Scientist: The target is cytochrome c-550 PedF, from Pseudomonadota: MKIARPLIAALALALAGSAFAHGDMAPQAVDTHTLPQLGDKPLDDNPYSPTGSKASANGEAVRIGSSAYNANCARCHGLEAKSGGIAPDLRKLNADCGDAKKPDKACMAEMDQYFLATVMQGRTRDGRVYMPPFKEIFTQEAIWAIRSYVDTKKPD

The starting binder is: SEERRRELLQLGRELEQLHAVRQSPLARDPDVRELADIAEREIREDLRKYLAPDDPEIDEQIEILVKIQPSMYEYFVRANFPDVL

The two are predicted to dock like this:
Amino acid sequence: MKIARPLIAALALALAGSAFAHGDMAPQAVDTHTLPQLGDKPLDDNPYSPTGSKASANGEAVRIGSSAYNANCARCHGLEAKSGGIAPDLRKLNADCGDAKKPDKACMAEMDQYFLATVMQGRTRDGRVYMPPFKEIFTQEAIWAIRSYVDTKKPD
Amino acid sequence: SEERRRELLQLGRELEQLHAVRQSPLARDPDVRELADIAEREIREDLRKYLAPDDPEIDEQIEILVKIQPSMYEYFVRANFPDVL
């Protein structure tokens, strides 16, 4: 009856042999070298947004953000940010910021700050961690790239 | 206990292996996906057994542990279930 766990272990061991030189099976730092570098001081809003100070990088930020999201976020927040239930639906972050085609800029900046802080610090409720902190894994460039990707996803 | 600690550490390694298989081309085979689903179900049962079976939030905590990035497994266990590791 309990053959499945040993078989999964054997399959994973075979993958480790083939992926050993590449490291593809473990979480990896997000490579953001193709994005405008932002320095160490956290920004107040997403520079890579379509209206941000680095808006020309939006397409590249979305591409990098898609990869980083799938590797680090999608397990809990769902593919395409369509949550399966245990974590918030990230497509709804901007829901109170007005018309999606012309959102309130101050509201969007508040959501940007909320997103950055939440990803860096994680979430705790009643003494329990429900989202881990990523500040030791992600630079702000990576977080803004993920935010840019998530913002391309519309609620149903 | 030492058995509890040993089993919880082993479950973390098994979750890492499960995620590696699910993200690989091997998961294109429906038989491999079925094996992964069975293995996950068994791992969830053991997590319930060794963490806190009477905890009213245990199912939510198990869901998090099964889905979290493998490098964060021990962090979550230590943070949310002190003294088991």

Colleague: Every structure and every effect on binding here is computed rather than measured.

Scientist: In the first trial, would the binder bind better or worse after the mutations Glu42 to Arg and Lys67 to Gln?

Colleague: Far worse, the prediction says, so the starting design remains the baseline. Binder Glu42, in helix 2, lies against target Arg5, while Lys67, in helix 3, only grazes target Arg75, Cys76 and Ile86. The variant has no reliable modelled placement. Repulsion between the two arginines is plausible, though either mutation could be responsible.

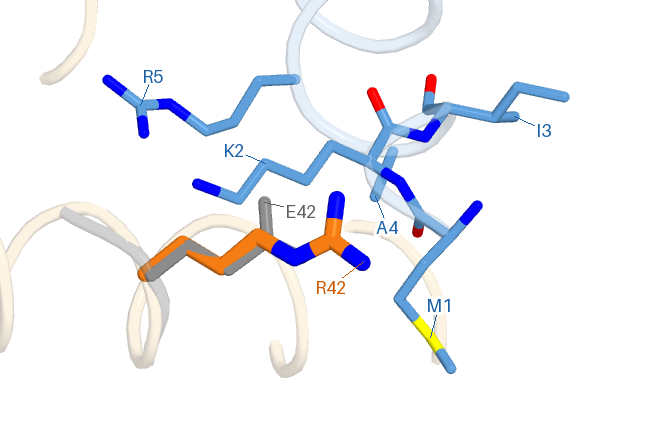
Binder Glu42 to Arg near target Ala4 and Arg5, overlaid on the earlier pose, with the old side chain gray, the new one orange and target residues blue. These views use one predicted model apiece and draw its polar contacts as dashes; a bond that most other predictions lack is treated as absent in the text.

Scientist: Is binding predicted to be tighter or looser after Glu60 to Ile and Pro70 to Gln?

Colleague: Neither, really, so the baseline stays. Binder position 60, in helix 3, gives up its salt bridge to target Arg125 but still rests on target Tyr130. Gln70 reaches target Met25, and binder Gln61 loses its hydrogen bond to Tyr130. The salt bridge looks dispensable, unless new contacts compensate.

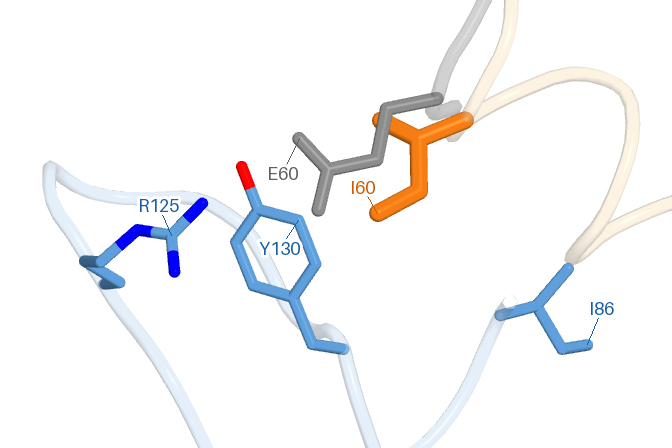
Binder Glu60 to Ile, with target Ile86, Arg125 and Tyr130.

Scientist: Relative to the baseline, is the variant with Glu42 to Asn and Lys67 to Phe a tighter or looser binder?

Colleague: Much looser, by prediction. Binder Asn42 still touches target Arg5, and Phe67 gains packing and a backbone hydrogen bond with target Arg75. Those contacts don't explain the drop, though losing a negative charge beside Arg5 may contribute.

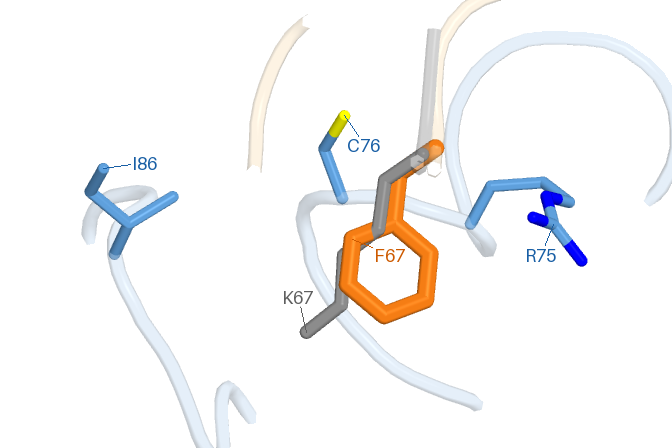
Binder Lys67 to Phe, with target Arg75, Cys76 and Ile86.

Scientist: Is binding preserved, improved or reduced following Glu42 to Asp and Phe76 to Asp?

Colleague: Greatly reduced, in the prediction. Binder Asp42 keeps both the charge and the contact with target Arg5. But binder Phe76, in helix 4, covers target Val129 through Pro132, whereas Asp76 just brushes Val129. A small, charged side chain probably suits that largely nonpolar surface poorly, though shortening residue 42 may also matter.

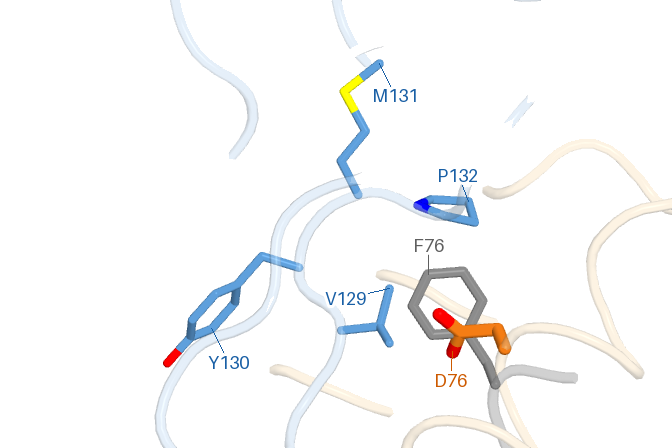
Binder Phe76 to Asp, with target Val129, Tyr130, Met131 and Pro132.

Scientist: Is weaker binding expected with Glu14 to Trp and Glu42 to Gln?

Colleague: Yes, weaker binding is predicted. In binder helix 1, Trp14 trades a salt bridge with target Arg5 for packing on Arg5 and Ile8, while Gln42 shifts from Arg5 to target Ala4. Binder Glu7 picks up a bridge to Arg5, but that apparently doesn't make up for the changes.

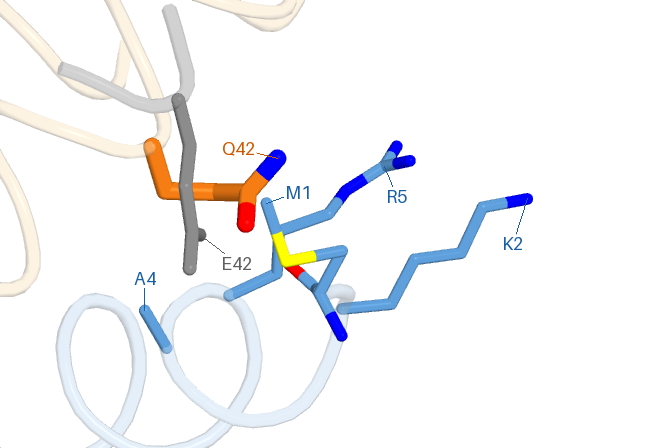
Binder Glu42 to Gln, with target Met1, Lys2, Ala4 and Arg5.

Scientist: With Gln23 to Glu and Glu60 to Lys, does the binder become less sticky?

Colleague: No, it is predicted to be about equally sticky, and the baseline is unchanged. Binder Glu23 turns a glancing contact with target Arg75 into a salt bridge. Lys60 puts a positive charge near target Arg125 but keeps the packing on target Tyr130. The gain and the penalty may cancel, or both may be small.

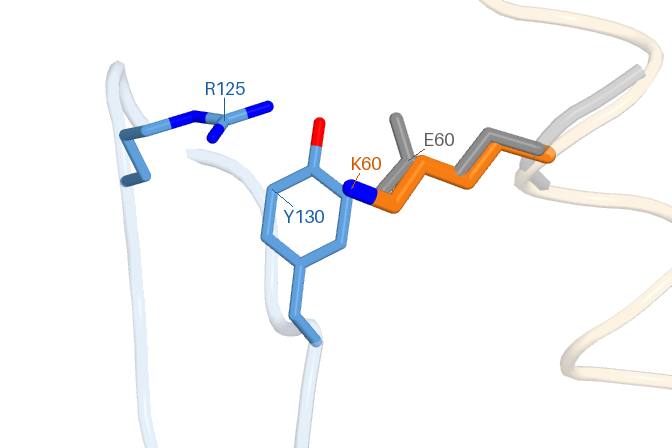
Binder Glu60 to Lys, with target Arg125 and Tyr130.

Scientist: Would it bind better or worse after Leu18 to Phe and Asn80 to Met?

Colleague: Worse, according to the prediction. Binder Leu18 sits against target Ile8, which the bigger Phe hardly reaches. In binder helix 4, Met80 still contacts target Val129, but lacks the amide with which Asn80 hydrogen bonds to its backbone, and loses target Arg128 too. Either loss could matter.

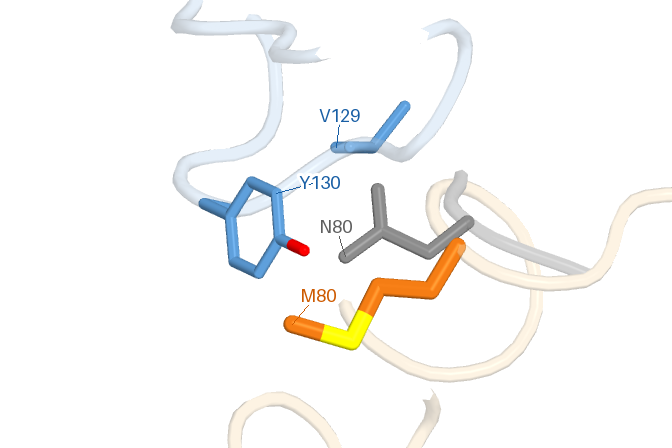
Binder Asn80 to Met near target Val129 and Tyr130, with the old binder overlaid on the new pose.

Scientist: Tighter or looser after Gln61 to Thr and Pro70 to Asp?

Colleague: Far looser is the prediction, with no trustworthy pose to inspect. Binder Gln61, in helix 3, hydrogen bonds to target Tyr130, while Pro70 only skims target Arg75. Earlier variants lose that bond at little apparent cost, so Thr's short, branched shape or the new charge at 70 may matter more.

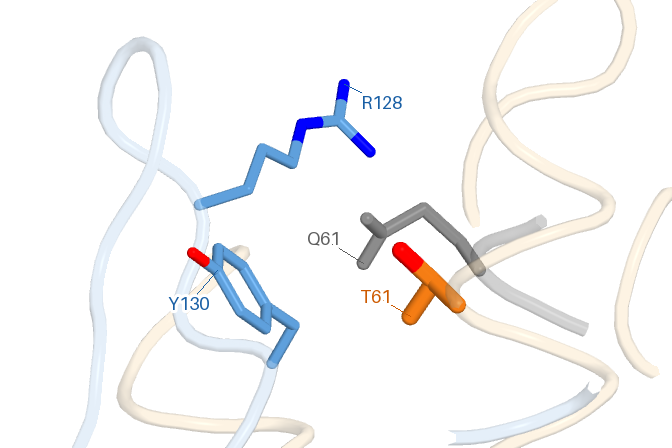
Binder Gln61 to Thr, with target Arg128 and Tyr130.

Scientist: Against the baseline, is the variant with Leu35 to Phe and Ile38 to Val tighter or looser?

Colleague: Neither; predicted affinity roughly matches, so neither mutation is kept. Both helix 2 residues hold their contacts around target Ala4 and add target Met1, and Phe35 also reaches target Ile3. This patch seems to accept different hydrophobic shapes without rewarding the extra contact.

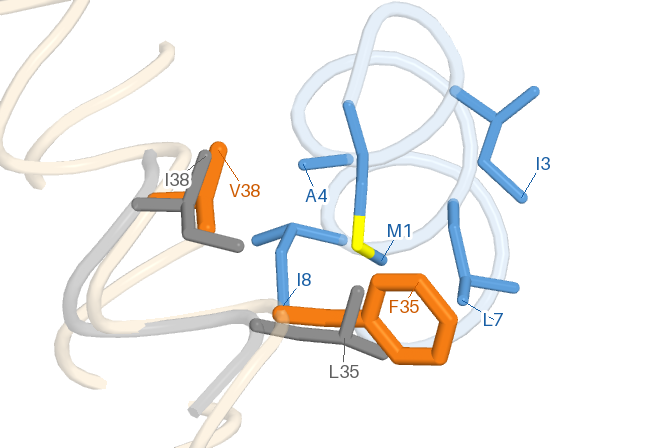
Binder Leu35 to Phe and Ile38 to Val, with target Met1, Ile3, Ala4, Leu7 and Ile8.

Scientist: Is binding preserved, improved or reduced following Ile68 to Leu and Ser71 to Tyr?

Colleague: Improved, by prediction, and this becomes the baseline. Binder Leu68, in the loop before helix 4, keeps the contact with target Pro132. Where Ser71 touches only target Pro27, Tyr71 spans target Ala26, Pro27 and Ile137 and hydrogen bonds to target Asn72. Binder Gln69 also gains a hydrogen bond to the backbone of target Ala71, though Phe76 loses much of its packing. A broad ring with a polar tip plausibly suits this mixed surface, but the credit belongs to the pair.

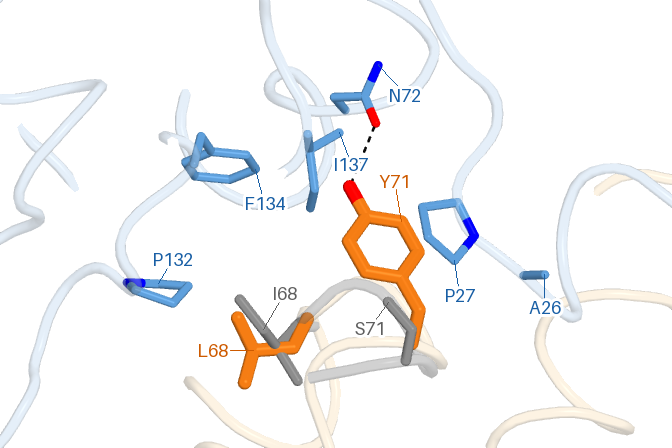
Binder Ser71 to Tyr and Ile68 to Leu, with target Ala26, Pro27, Asn72, Pro132, Phe134 and Ile137.

Scientist: Is weaker binding predicted with Glu63 to Gln and Tyr75 to Leu?

Colleague: Yes, it is expected to weaken. Binder Gln63 retains the contact with target Ile86. In helix 4, Tyr75 lies across target Val129, Pro132 and Pro133, but Leu75 scarcely meets Pro133. Aromatic rings stack well on prolines, so that loss may count, as may binder Glu57 losing its bonds to target Arg128 and Tyr130.

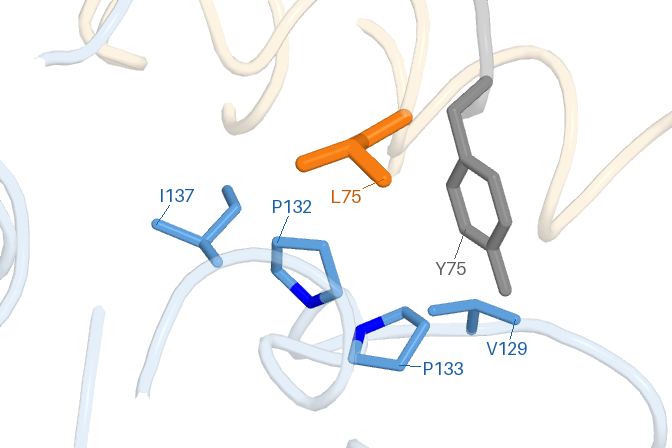
Binder Tyr75 to Leu, with target Val129, Pro132, Pro133 and Ile137.

Scientist: With Ala36 to Leu and Gln61 to Met, does the binder become less sticky?

Colleague: No, it is predicted to become stickier, and both mutations join the baseline. In binder helix 2, Leu36 packs against target Ile8, which Ala only just reaches. Met61 exchanges the hydrogen bond to target Tyr130 for packing along both Arg128 and Tyr130. Longer nonpolar side chains probably fill these spaces better, though their contributions can't be separated.

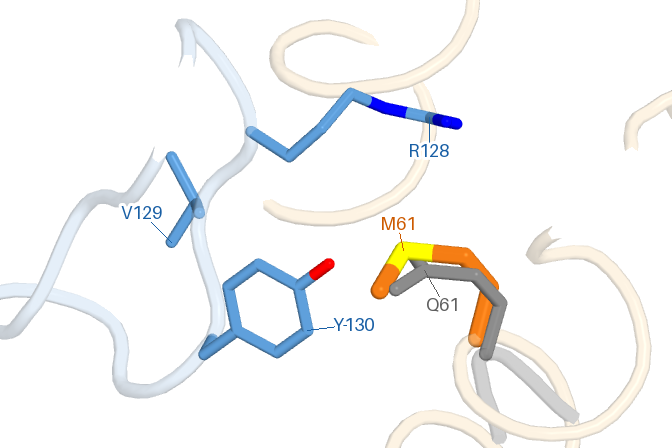
Binder Gln61 to Met, with target Arg128, Val129 and Tyr130.

Scientist: Would it bind better or worse after Leu35 to Gly and Tyr75 to Leu?

Colleague: Worse, the prediction suggests. Binder Gly35 has no side chain to cover target Met1, Ala4 and Leu7, and may loosen its own helix. Leu75 again makes only faint contact, here with target Pro132 and Pro133. Both sites lose packing, so either could be responsible.

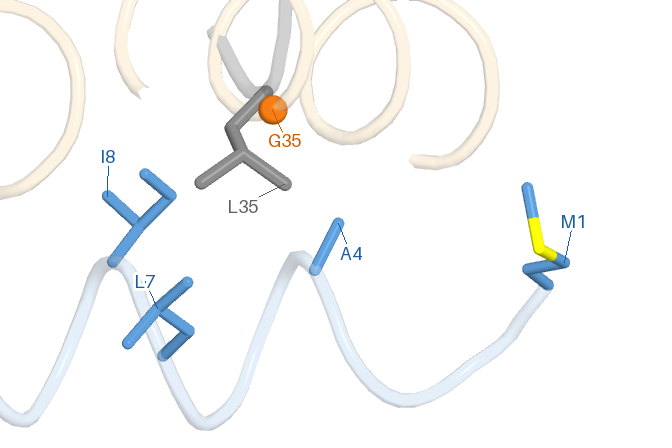
Binder Leu35 to Gly, with target Met1, Ala4, Leu7 and Ile8.

Scientist: Tighter or looser after Glu60 to Gly and Tyr71 to Asp?

Colleague: Much looser, as modelled. Binder Tyr71 now covers target Met25, Ala26, Pro27, Phe134 and Ile137 and bonds to Asn72; Asp71 keeps only Pro27. That looks costly. But Gly60 also abandons target Tyr130, which the tolerated Ile and Lys both contact, so it may share the blame.

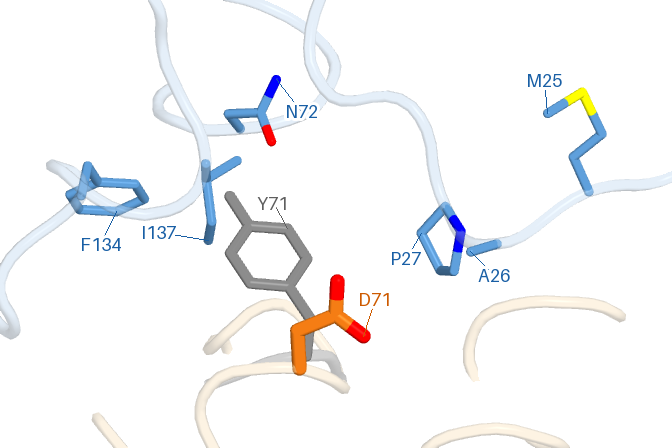
Binder Tyr71 to Asp, with target Met25, Ala26, Pro27, Asn72, Phe134 and Ile137.

Scientist: Relative to the baseline, is the variant with Leu68 to Arg and Gln69 to Leu tighter or looser?

Colleague: Far looser in the prediction, and its placement is uncertain. In the baseline, binder Leu68 packs on target Pro132 and makes a backbone hydrogen bond with target Arg75, while Gln69 bonds to target Ala71. Arg would bring charge to a nonpolar contact near Arg75, and Leu lacks Gln's amide; either might unsettle this loop.

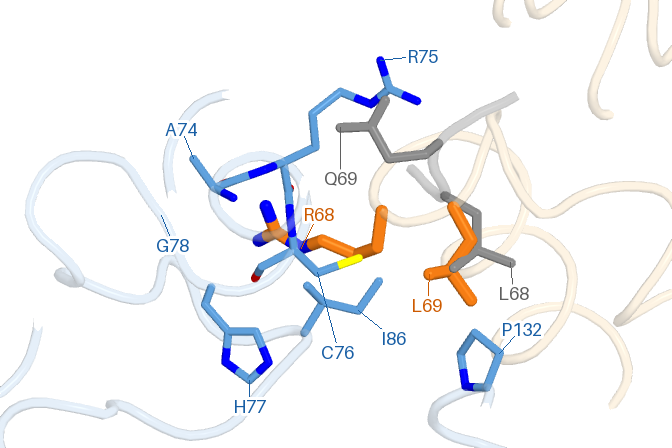
Binder Leu68 to Arg and Gln69 to Leu, overlaid on the earlier pose, near target Arg75, Cys76, Ile86 and Pro132.

Scientist: Is binding preserved, improved or reduced following Met61 to Val and Gln69 to Phe?

Colleague: Sharply reduced, by prediction. Binder Val61 keeps target Arg128 but no longer reaches Tyr130. Phe69 leaves target Ala71 and Asn72 for Met25 and Arg75, and binder Glu57 loses its bonds to Arg128 and Tyr130. With Thr earlier, this hints that position 61 dislikes short, branched side chains, though neither appears alone.

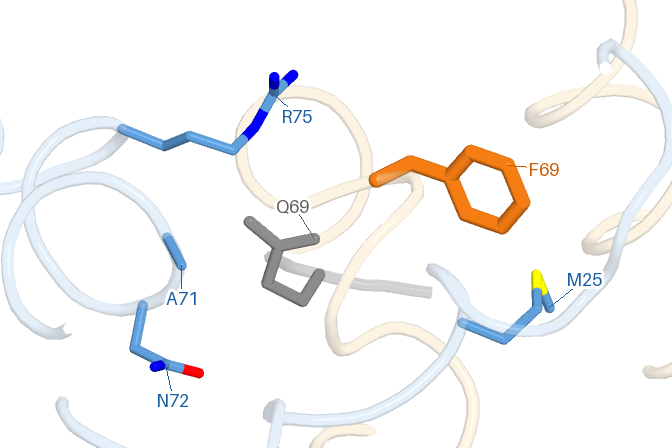
Binder Gln69 to Phe, with target Met25, Ala71, Asn72 and Arg75.

Scientist: Is weaker binding expected with Met61 to Glu and Tyr75 to Phe?

Colleague: Yes, far weaker binding is predicted, and no dependable pose emerges. Binder Glu61 would put charge where Met packs against target Arg128 and Tyr130. Phe75 keeps the ring that lies on target Pro132 and Pro133, dropping only the hydroxyl. Glu is the larger chemical change, but the cause is unresolved.

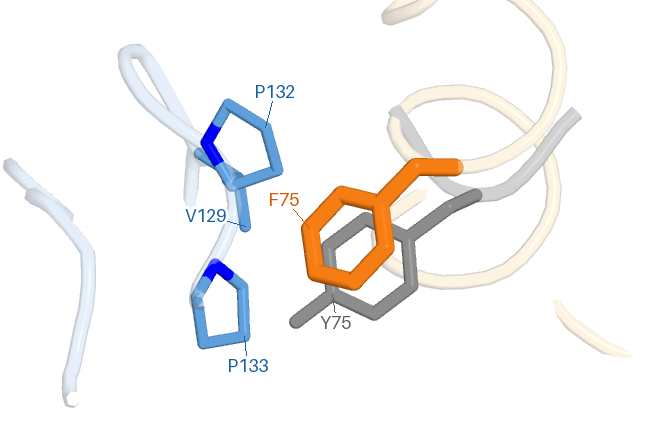
Binder Tyr75 to Phe, with target Val129, Pro132 and Pro133.

Scientist: With Glu16 to Asp and Ile64 to Phe, does the binder become less sticky?

Colleague: Yes, it is predicted to be less sticky. In binder helix 1, Glu16 hydrogen bonds to the backbone of target Asp24 and Met25, whereas the shorter Asp only packs on Met25. Phe64 keeps Ile's contacts with target Ile86 and Tyr130. Lost reach at 16 is the visible difference, though the bulkier ring could also contribute.

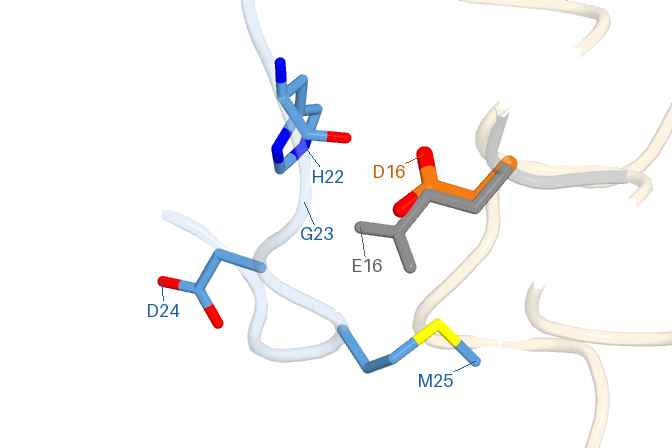
Binder Glu16 to Asp, with target His22, Gly23, Asp24 and Met25.

Scientist: Which design is best overall?

Colleague: The one carrying Ala36 to Leu, Gln61 to Met, Ile68 to Leu and Ser71 to Tyr. It is predicted to bind far better than the start, with a confidently modelled interface: SEERRRELLQLGRELEQLHAVRQSPLARDPDVRELLDIAEREIREDLRKYLAPDDPEIDEMIEILVKLQPYMYEYFVRANFPDVL

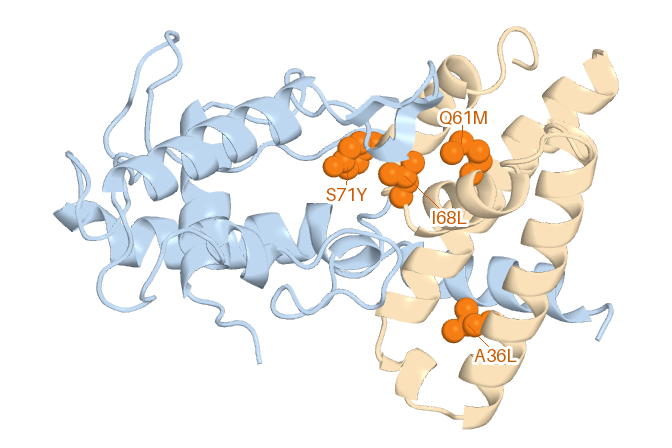
The final complex, with the target pale blue, the binder pale orange and side chains that differ from the start as orange spheres.

Scientist: What does this target want from a binder?

Colleague: Mutations come in pairs, so single positions are inferences. Along the target's first helix, the predictions favor hydrophobic side chains at binder 35 and 36, and acidic ones around target Arg5, notably Glu14 and Glu42. On the target's Arg128 to Ile137 stretch, they favor a long nonpolar Met at binder 61, Leu at 68 and aromatic rings at 71 and 75, with Phe76 also worth keeping. Binder Glu16, Gln69 and Asn80 supply polar groups that reach the target's backbone, while position 60 seems to need packing on target Tyr130 more than a particular charge.

The predictions disfavor replacing binder Glu42, putting Gly at packing positions, trading those rings for Asp or Leu, placing Thr, Val or Glu at 61, and making Gln69 nonpolar.